Target, the PAZ domain of rice argonaute 1D: PVIDFVIQLLNTDIRSRPLSDAERVKIKKALRGVKVGVTHRGNMRRKYRISGLTSQATRELTFPVDQGGTVKSVVQYFQETYGFAIQHTYLPCLQVGNQQRPNYLPMEVCKIVE

Starting antibody Fv: VH: QVQLQQSGPRLVRPSQTLSLTCAISGDSVSSSTIIWSWIRQSPSRGLEWLGRTVYNSKWYNDYAVSVKSRITVNPDTSRNQFTLQLNSVTPEDTALYYCARDSGPGVSLPAIFGYWGQGTLVTVSS VL: QSALTQPASVSGSPGQSITISCTGTSSDVDSYSFVSWYQQHPDKAPKVLLYEDNIRPSGVSSRFSGSKSGNTASLTISGLQAEDQADYHCSSETDDDKTVFGGGTKLTVL

The two are predicted to dock like this:
């Protein structure tokens, strides 16, 4: 799991507080280019390559939902669409994909894969 | 509310360039990571995605392999619009052309085209 | 030629359930590729019905449902109604992030 890797990398439990700027830089450098799989869609094995961290915490991150121009938070979207309650909302999301179509994944739904 | 309004000629002669314009209201063509696409529809091929433009710190484009040598999609931030240019057209390019807004960045989503222009039927004939 | 294969037409009577298939090659529709479905009434632009195989955007009736098995995605319309008469298109993405559409299915409500 990505969160376990980050806790070990930083040698501290970061699940319940905002990250410092120094912590963000260290995490970003360690995870760039690493492949992750997601756990919230059952047995999906699609792999995503990490390109960065969002500047916002998951609880603050919003994106436009394509229908009607409605803006939703990542937290709201995961609850409404997948029935998944994100618990570590102070953490940033991973940014994955290419620069043309970047996507956001909460760290708690990601596992590092080879 | 996002609206896409298309304009451009309905008749183009073979070997010429097809040019269409999609004017955007309720959003900005340069909105970071929002993707703007052209899609066409014909009875023989159905819906066919042609290409897209997106701003993310700089402009990126991607095009369908079938038209890549002939297509350009250009944003115009001053007029808040984006254009389609398709060079060297043949009667096979006769189709109903749509502009559309892709979902853009999200949480691991494929393209979702939720906003479409009204469509422009373009006939290529002599 | 469409990269995704759909039946050209299907028909059903009011109240019935119907299913429209969307089959790709192994690179277009598989267990890892998400499929979207669009409804298109005559002289109108397509409207999204489902994305990520089976997720309905807000405002889309629960009569529309989706599934996927192997290289085939399916759209099911239960409780068929007259206004369901339309064209239905599937779409997916290639592994190099290009969008592909099926050839479309005309649904006739008898």
């Amino acid at each position: 799991p990505v969160i376990d890797f980050v806790i070990q990398l930083l040698n501290t439990d970061i699940r319940s507080r905002p990250l410092s700027d120094a912590e963000r830089v260290k995490i970003k450098k360690a995870l760039r280019g690493v492949k992750v799989g997601v756990t919230h869609r059952g047995n999906m094995r699609r792999k995503y390559r990490i390109s960065g961290l969002t500047s916002q915490a998951t609880r603050e991150l919003t994106f436009p939902v394509d229908q009607g121009g409605t803006v939703k938070s990542v937290v709201q979207y995961f609850q409404e669409t997948y029935g998944f309650a994100i618990q570590h909302t102070y953490l940033p999301c991973l940014q994955v994909g290419n620069q043309q179509r970047p996507n956001y994944l909460p760290m708690e739904v990601c596992k590092i894969v080879e | 509310q996002v609206q896409l309004q298309q304009s451009g000629p309905r008749l183009v002669r073979p070997s010429q360039t097809l040019s269409l314009t999609c004017a955007i209201s309720g959003d900005s063509v340069s909105s970071s990571t929002i993707i703007w696409s052209w899609i066409r529809q014909s009875p023989s091929r159905g819906l066919e995605w042609l290409g897209r433009t997106v701003y993310n710190s700089k402009w990126y484009n991607d095009y369908a392999v079938s038209v890549k040598s002939r297509i350009t999609v250009n944003p115009d931030t001053s007029r808040n619009q984006f254009t389609l240019q398709l060079n060297s057209v043949t009667p096979e390019d006769t189709a109903l052309y749509y502009c559309a807004r892709d979902s853009g960045p999200g949480v691991s989503l494929p393209a979702i085209f939720g906003y479409w222009g009204q469509g422009t039927l373009v006939t290529v004939s002599s | 030629q469409s990269a995704l294969t759909q039946p050209a037409s299907v028909s059903g009577s009011p109240g019935q359930s119907i299913t429209i298939s969307c089959t790709g090659t192994s690179s277009d529709v598989d267990s890892y590729s998400f499929v979207s479905w669009y409804q298109q009434h005559p002289d109108k632009a397509p409207k999204v019905l489902l994305y990520e195989d089976n997720i309905r955007p807000s405002g889309v009736s629960s009569r529309f449902s989706g599934s996927k098995s192997g290289n085939t995605a399916s759209l099911t319309i239960s409780g068929l109604q007259a206004e369901d008469q339309a064209d239905y298109h599937c779409s997916s993405e290639t592994d190099d992030d290009k969008t592909v559409f099926g050839g479309g299915t005309k649904l006739t409500v008898l």

Binder residues carry a VH or VL prefix, and unprefixed residues are the target's. Numbering is sequential along each chain. All structures and outcomes are computed predictions, and real binding may differ.

At the site's center, VH Val107 in CDR-H3 rests against Phe63, Val74, Tyr77 and Phe78, while VH Gly106 pairs backbones with strand residue Tyr104. On one flank, CDR-H2 meets the Gln99–Gln100 loop and VH Asp102 forms a salt bridge with Arg101. On the other, CDR-L2 holds Arg41 and Tyr82, and CDR-L1 covers Met44 and Arg45.

## Variant 1

VH I35L/G106L/S108I gives essentially no change in predicted affinity. VH Leu106 reaches Phe63 and Arg101, and VH Ile108 trades a Tyr48 hydrogen bond for packing against Val38, Tyr48 and Leu105. Possibly offsetting this, VH Leu35 only grazes Arg101 and VH Tyr60 releases Gln99. The start remains the working design.

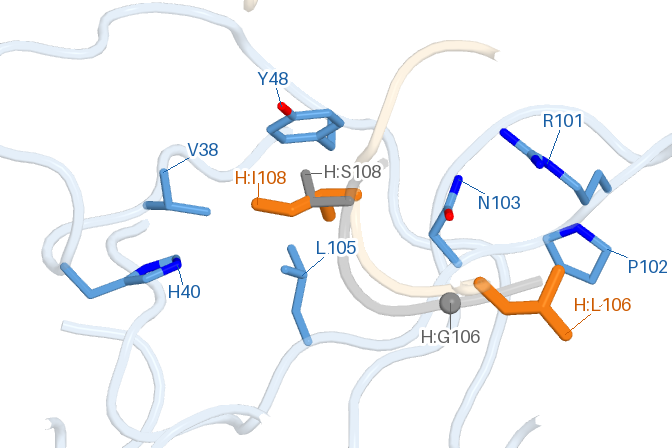
VH S108I/G106L near Val38, Tyr48 and Arg101, with old side chains gray, new ones orange and target residues blue. Each close-up shows one of several predicted models, with close polar atoms joined by dashes; the description keeps to bonds found in a majority of the models.

## Variant 2

Modelled affinity after VL V29P/S33G/T94D stands about level with the working design's. VL Pro29 gains contact with Arg45, but the other two contribute little directly, and VH Arg52 loses its Gln100 hydrogen bond. Nothing is kept.

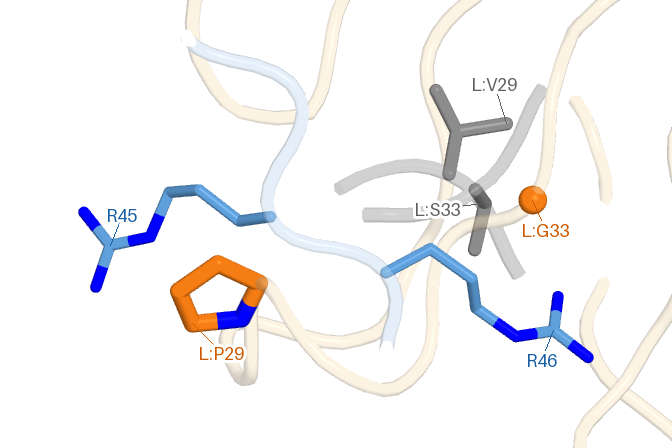
VL V29P/S33G beside Arg45 and Arg46, with the old binder overlaid on the new pose.

## Variant 3

VH G106L/P110G with VL F34Y/D95E is computed to be favorable. VH Leu106 keeps the backbone pairing and adds nonpolar contact with the Phe63 and Tyr104 rings. VH Gly110, more flexible than proline, gains a backbone hydrogen bond to Arg101. VL Tyr34 contacts Arg41 instead of Met44, and VL Glu95 skims Arg46. All four carry forward, their individual shares unresolved.

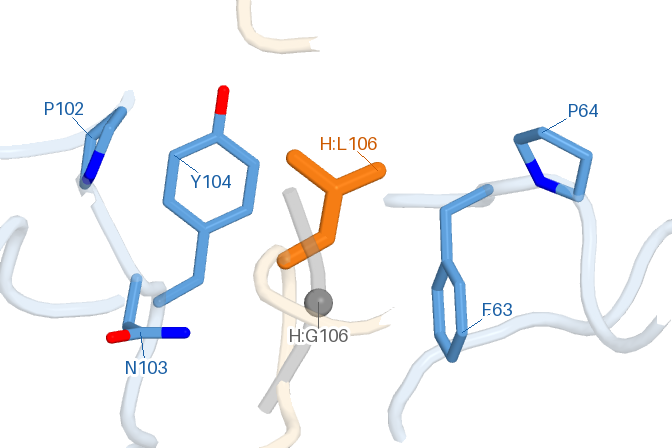
VH G106L with Phe63, Asn103 and Tyr104.

## Variant 4

If the binder takes on VH R52N and VL N54Y/D97Y, its engagement is expected to be preserved. VH Asn52 removes a positive charge near Arg101, while VL Tyr97 exchanges an Arg46 salt bridge and an Asn98 hydrogen bond for broader packing. VL Tyr54 still bonds to Arg41. Gains and losses may cancel, and the changes are dropped.

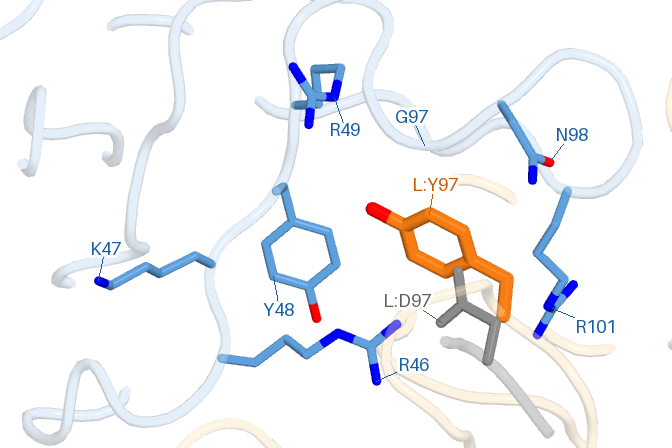
VL D97Y among Arg46, Asn98 and Arg101.

## Variant 5

VH T33L/P105I with VL S33G/T94D is predicted to leave binding about unchanged. VH Leu33 extends to Tyr104, and VH Ile105 engages Arg101 and Asn103 where proline made only glancing contacts. However, VH Ile35 loses Arg101 and VL Asp97 loses its Asn98 bond. The working design stays.

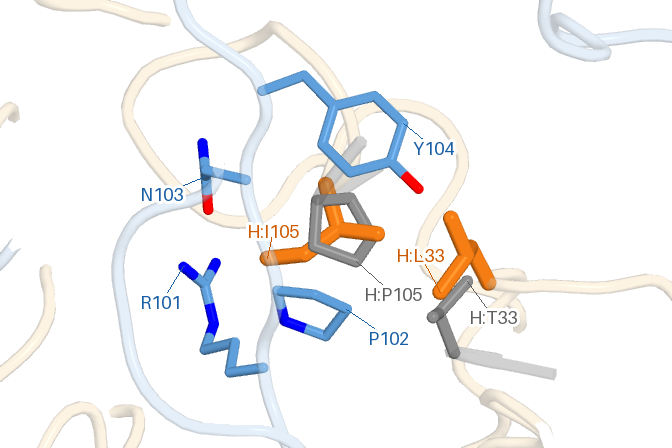
VH P105I/T33L along Arg101 to Tyr104.

## Variant 6

With VH L106G/A111F and VL S31D, modelled binding parallels the working design's. Removing the leucine sacrifices packing against Phe63 and Tyr104 but spares the backbone pairing. New contacts may compensate: VH Phe111 with Val65 through Gln67, and VL Asp31 with Arg45. None is adopted.

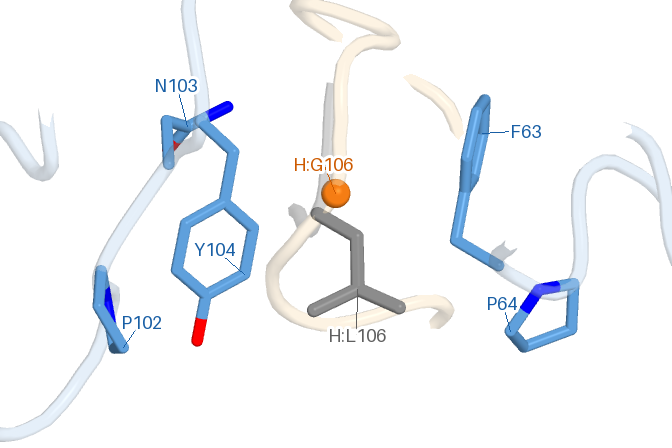
VH L106G next to Phe63 and Tyr104.

## Variant 7

VH T33L/P105I/G114A brings a gain in predicted affinity. VH Leu33 again reaches Tyr104, but VH Ile105 now settles against Phe63, Val65 and Tyr77, a hydrophobic surface suited to its branched side chain. VH Ala114 only brushes Gln67. Variant 5 shares the first two changes without gaining, so their context appears to matter. All three enter the working design.

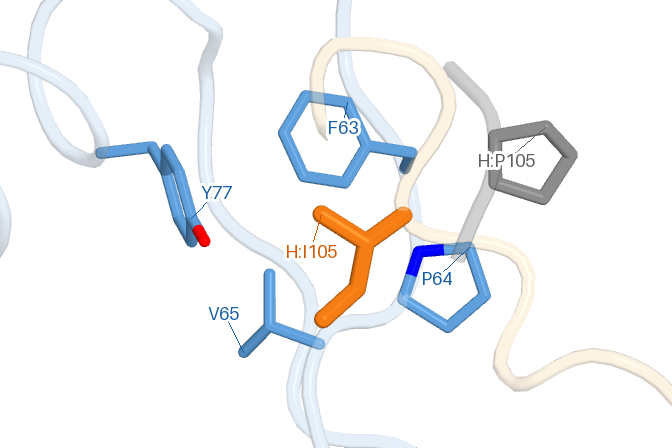
VH P105I with Phe63, Val65 and Tyr77, the old binder superposed on the new pose.

## Variant 8

After VH I105F/A111Y and VL S31L, computed affinity stays roughly level. VH Phe105 covers the same residues as isoleucine, suggesting that a ring adds little here. VH Tyr111 hardly reaches Asn98, and VL Leu31 finds no lasting partner. The changes are set aside.

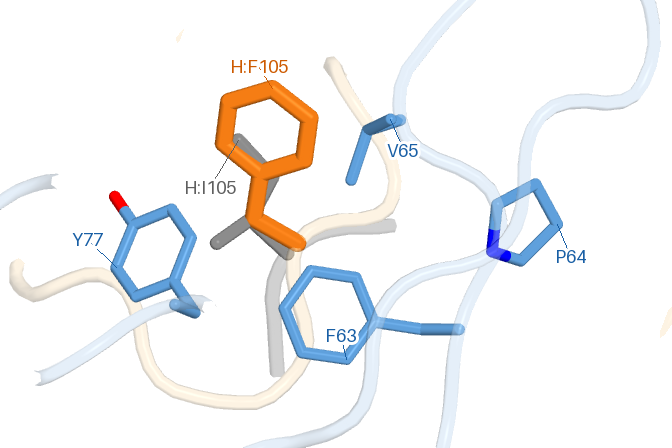
VH I105F facing Phe63, Val65 and Tyr77.

## Variant 9

VL V29P/S33G/T94D is modelled as probably unfavorable this time, and is not kept. VL Asp94 gains a backbone bond to Arg46, but VL Tyr32 loses its Arg45 packing and its backbone pairing with Arg46. That pairing appears with variant 7, which may explain why the same changes are neutral in variant 2.

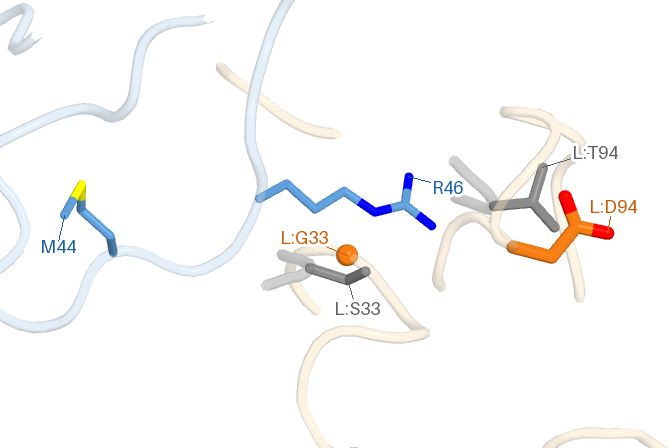
VL T94D/S33G near Met44 and Arg46.

## Variant 10

With VH I35L and VL S33G/T94D, predicted engagement is preserved. VH Leu35 lies against Arg101 as isoleucine does. VL Gly33 adds a backbone bond to Arg45, perhaps balancing the one VL Tyr32 loses to Arg46. Nothing carries forward.

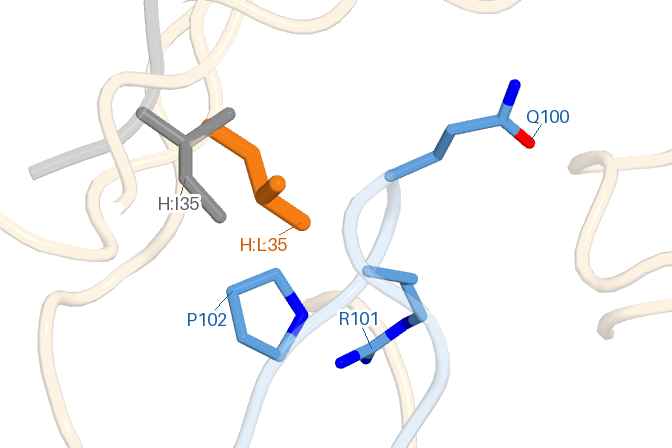
VH I35L beside Gln100, Arg101 and Pro102.

## Variant 11

VH S108I with VL V29P/T94D is predicted to leave binding much the same. VH Ile108 picks up Phe63 and Tyr77 as VH Ile105 loses Val65 and Tyr77, so packing seems merely redistributed. Both VL residues stay peripheral, and the working design stands.

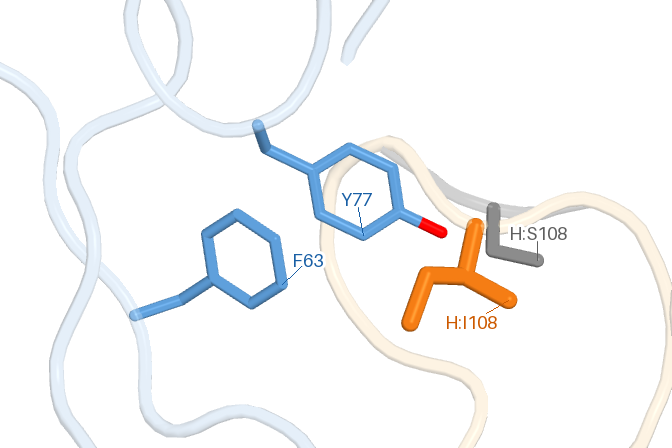
VH S108I with Phe63 and Tyr77.

## Variant 12

VH I35L with VL S33G/Y34F underperforms the working design in modelled binding and is discarded. VL Phe34 leans on Arg41 and Met44, but VH Leu35 and VH Arg52 loosen from Arg101, and VH Leu33 leaves Tyr104. Variant 10 tolerates the first two changes, casting suspicion on the missing tyrosine hydroxyl, although its contacts do not show why.

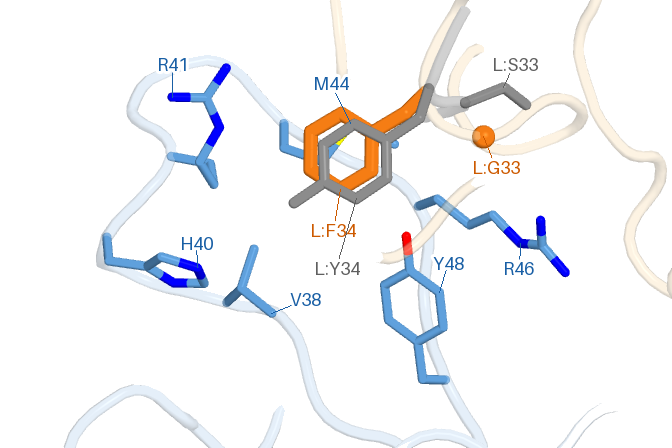
VL Y34F/S33G near Arg41, Met44 and Arg46.

## Variant 13

VH I35L/S108I/A111V yields a gain in computed affinity and becomes the working design. Direct contacts explain little: VH Leu35 retains Arg101, VH Ile108 retains the backbone bond to Asn103, and VH Val111 has no stable partner. The benefit may be indirect, since VH Leu33 and VH Val54 close around Arg101 while the like-charged VH Arg52 no longer sits near it.

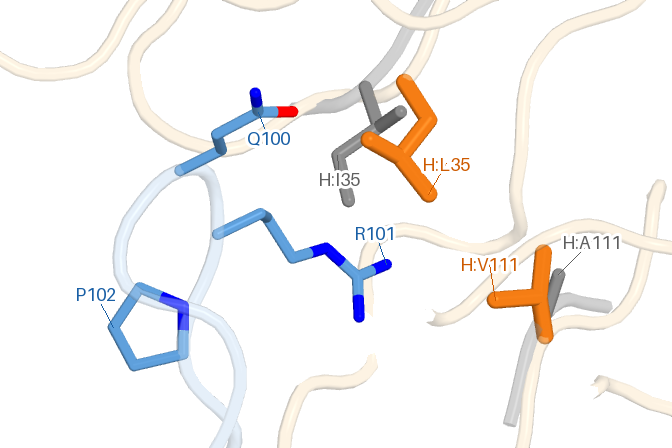
VH I35L/A111V around Gln100, Arg101 and Pro102.

## Variant 14

Predicted affinity after VL E52I/N54Q/I55S falls far below the working design's. Beforehand, VL Glu52 forms a salt bridge with Arg41 and bonds to Tyr82, VL Asn54 bonds to Arg41, and VL Ile55 covers Arg41, Thr81 and Tyr82. Afterward the binder cannot be placed reliably, plausibly because charge pairing and packing go together. The changes are rejected.

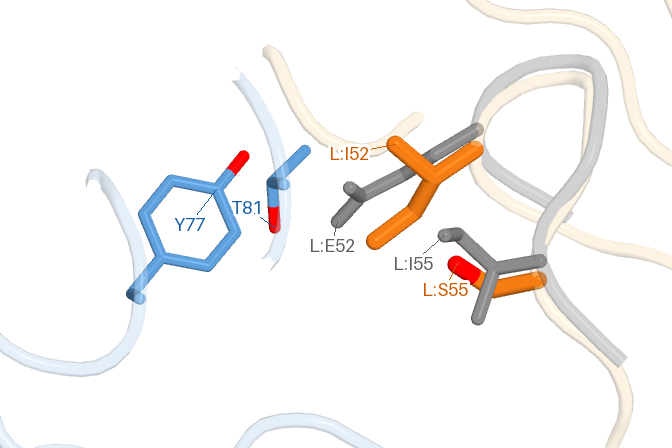
VL E52I/I55S near Tyr77 and Thr81, with the old binder overlaid on the new pose.

## Variant 15

VH V107F with VL E95Q/D97Q is computed to be unfavorable and is dropped. VH Phe107 occupies the valine's hydrophobic patch but loses Tyr104. Neutral VL Gln97 still bonds to Asn98 but forfeits the Arg46 salt bridge, while VL Gln95 remains marginal. Either extra bulk or lost charge could be responsible.

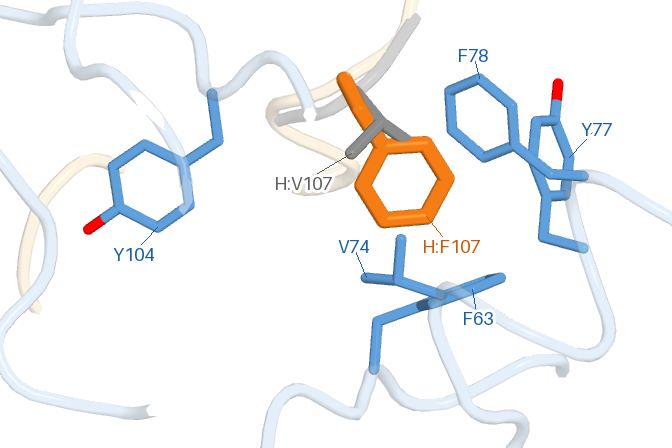
VH V107F among Phe63, Val74, Tyr77, Phe78 and Tyr104.

## Variant 16

If the binder takes on VH L106R and VL S31R/Y34F, engagement is expected to be impaired. VH Arg106 lands near Arg101 and VL Arg31 near Arg45, making repulsion a likely contributor. VL Phe34 shifts from Arg45 to Arg46 and Tyr48, and VL Asp97 loses its salt bridge. None is retained.

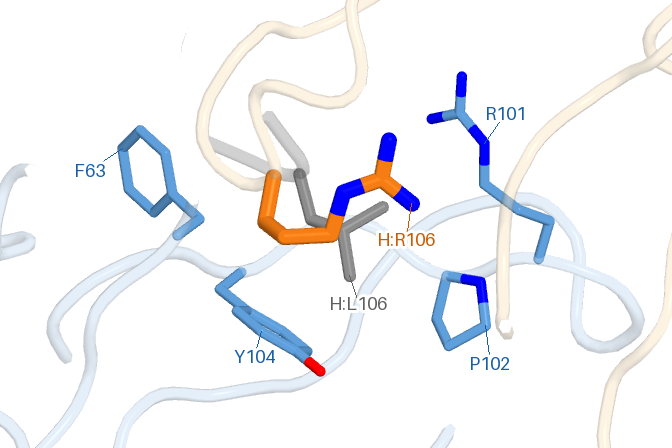
VH L106R beside Phe63, Arg101 and Tyr104.

## Variant 17

VH L33T/L106G with VL Y34F is predicted to make a far poorer binder. These reversions remove both leucines' packing against Tyr104, reduce contact with Arg101 and give up VL Tyr34's contact with Arg45. Variant 6 tolerates VH L106G in another setting, so the damage may be cumulative. The working design stays.

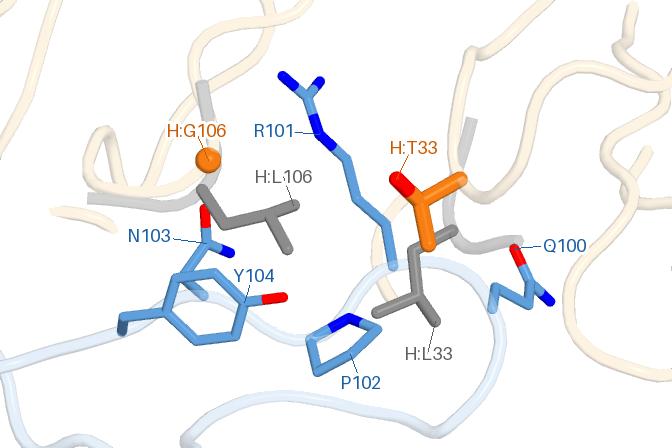
VH L106G/L33T along Gln100 to Tyr104.

## Variant 18

VH K58R/I108P with VL T94D greatly underperforms the working design in modelled binding and is rejected. VH Arg58 stays off the target, and VL Asp94 gains a backbone bond to Arg46. VH Pro108 keeps the Asn103 bond and meets Tyr77, yet VH Leu33 and VH Val54 lose Arg101. Proline may distort CDR-H3, though its effect is not isolated.

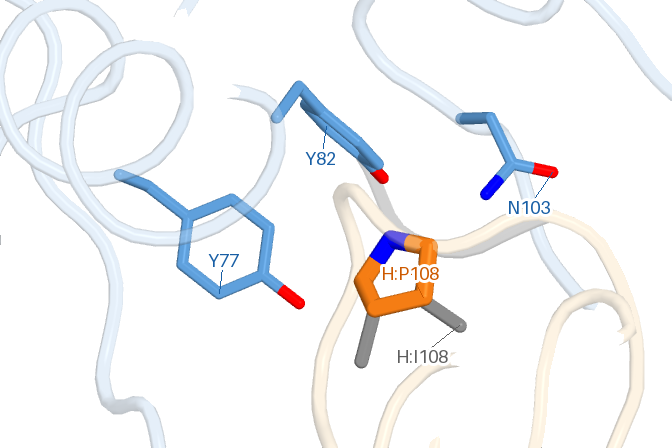
VH I108P with Tyr77, Tyr82 and Asn103.

## Final design

Variant 13 is the best overall, predicted to bind far better than the start, with a confidently modelled interface. It carries VH T33L/I35L/P105I/G106L/S108I/P110G/A111V/G114A and VL F34Y/D95E.

Final sequence: VH: QVQLQQSGPRLVRPSQTLSLTCAISGDSVSSSLILWSWIRQSPSRGLEWLGRTVYNSKWYNDYAVSVKSRITVNPDTSRNQFTLQLNSVTPEDTALYYCARDSGILVILGVIFAYWGQGTLVTVSS VL: QSALTQPASVSGSPGQSITISCTGTSSDVDSYSYVSWYQQHPDKAPKVLLYEDNIRPSGVSSRFSGSKSGNTASLTISGLQAEDQADYHCSSETEDDKTVFGGGTKLTVL

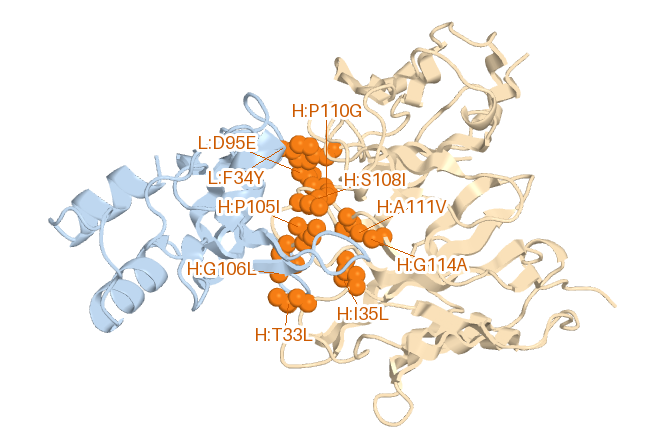
The final complex, with the target pale blue, the binder pale orange and side chains that differ from the start as orange spheres.

The predictions favor an aliphatic CDR-H3 tip. VH Ile105, VH Leu106 and VH Val107 cover the surface around Phe63, Tyr77 and Tyr104, VH Leu109 meets Val38 and Tyr48, and the loop's backbone bonds to Asn103 and Tyr104. Around Arg101, they favor nonpolar side chains at VH 33, 35 and 54, with an acid at VH 102.

The target's other arginines are best met by acids and tyrosines: VL Glu52 at Arg41, supported by VL Asn54 and VL Ile55; VL Asp53, VL Tyr32 and VL Tyr34 at Arg45; and VL Asp97 at Arg46.

Because changes come in groups, single-position lessons remain inferences. Variants adding aromatic bulk to CDR-H3 show no predicted gain. The predictions disfavor those that dismantle the CDR-L2 contacts, set arginine against arginine, neutralize CDR-L3 acids, place proline at VH 108 or return VL Tyr34 to phenylalanine.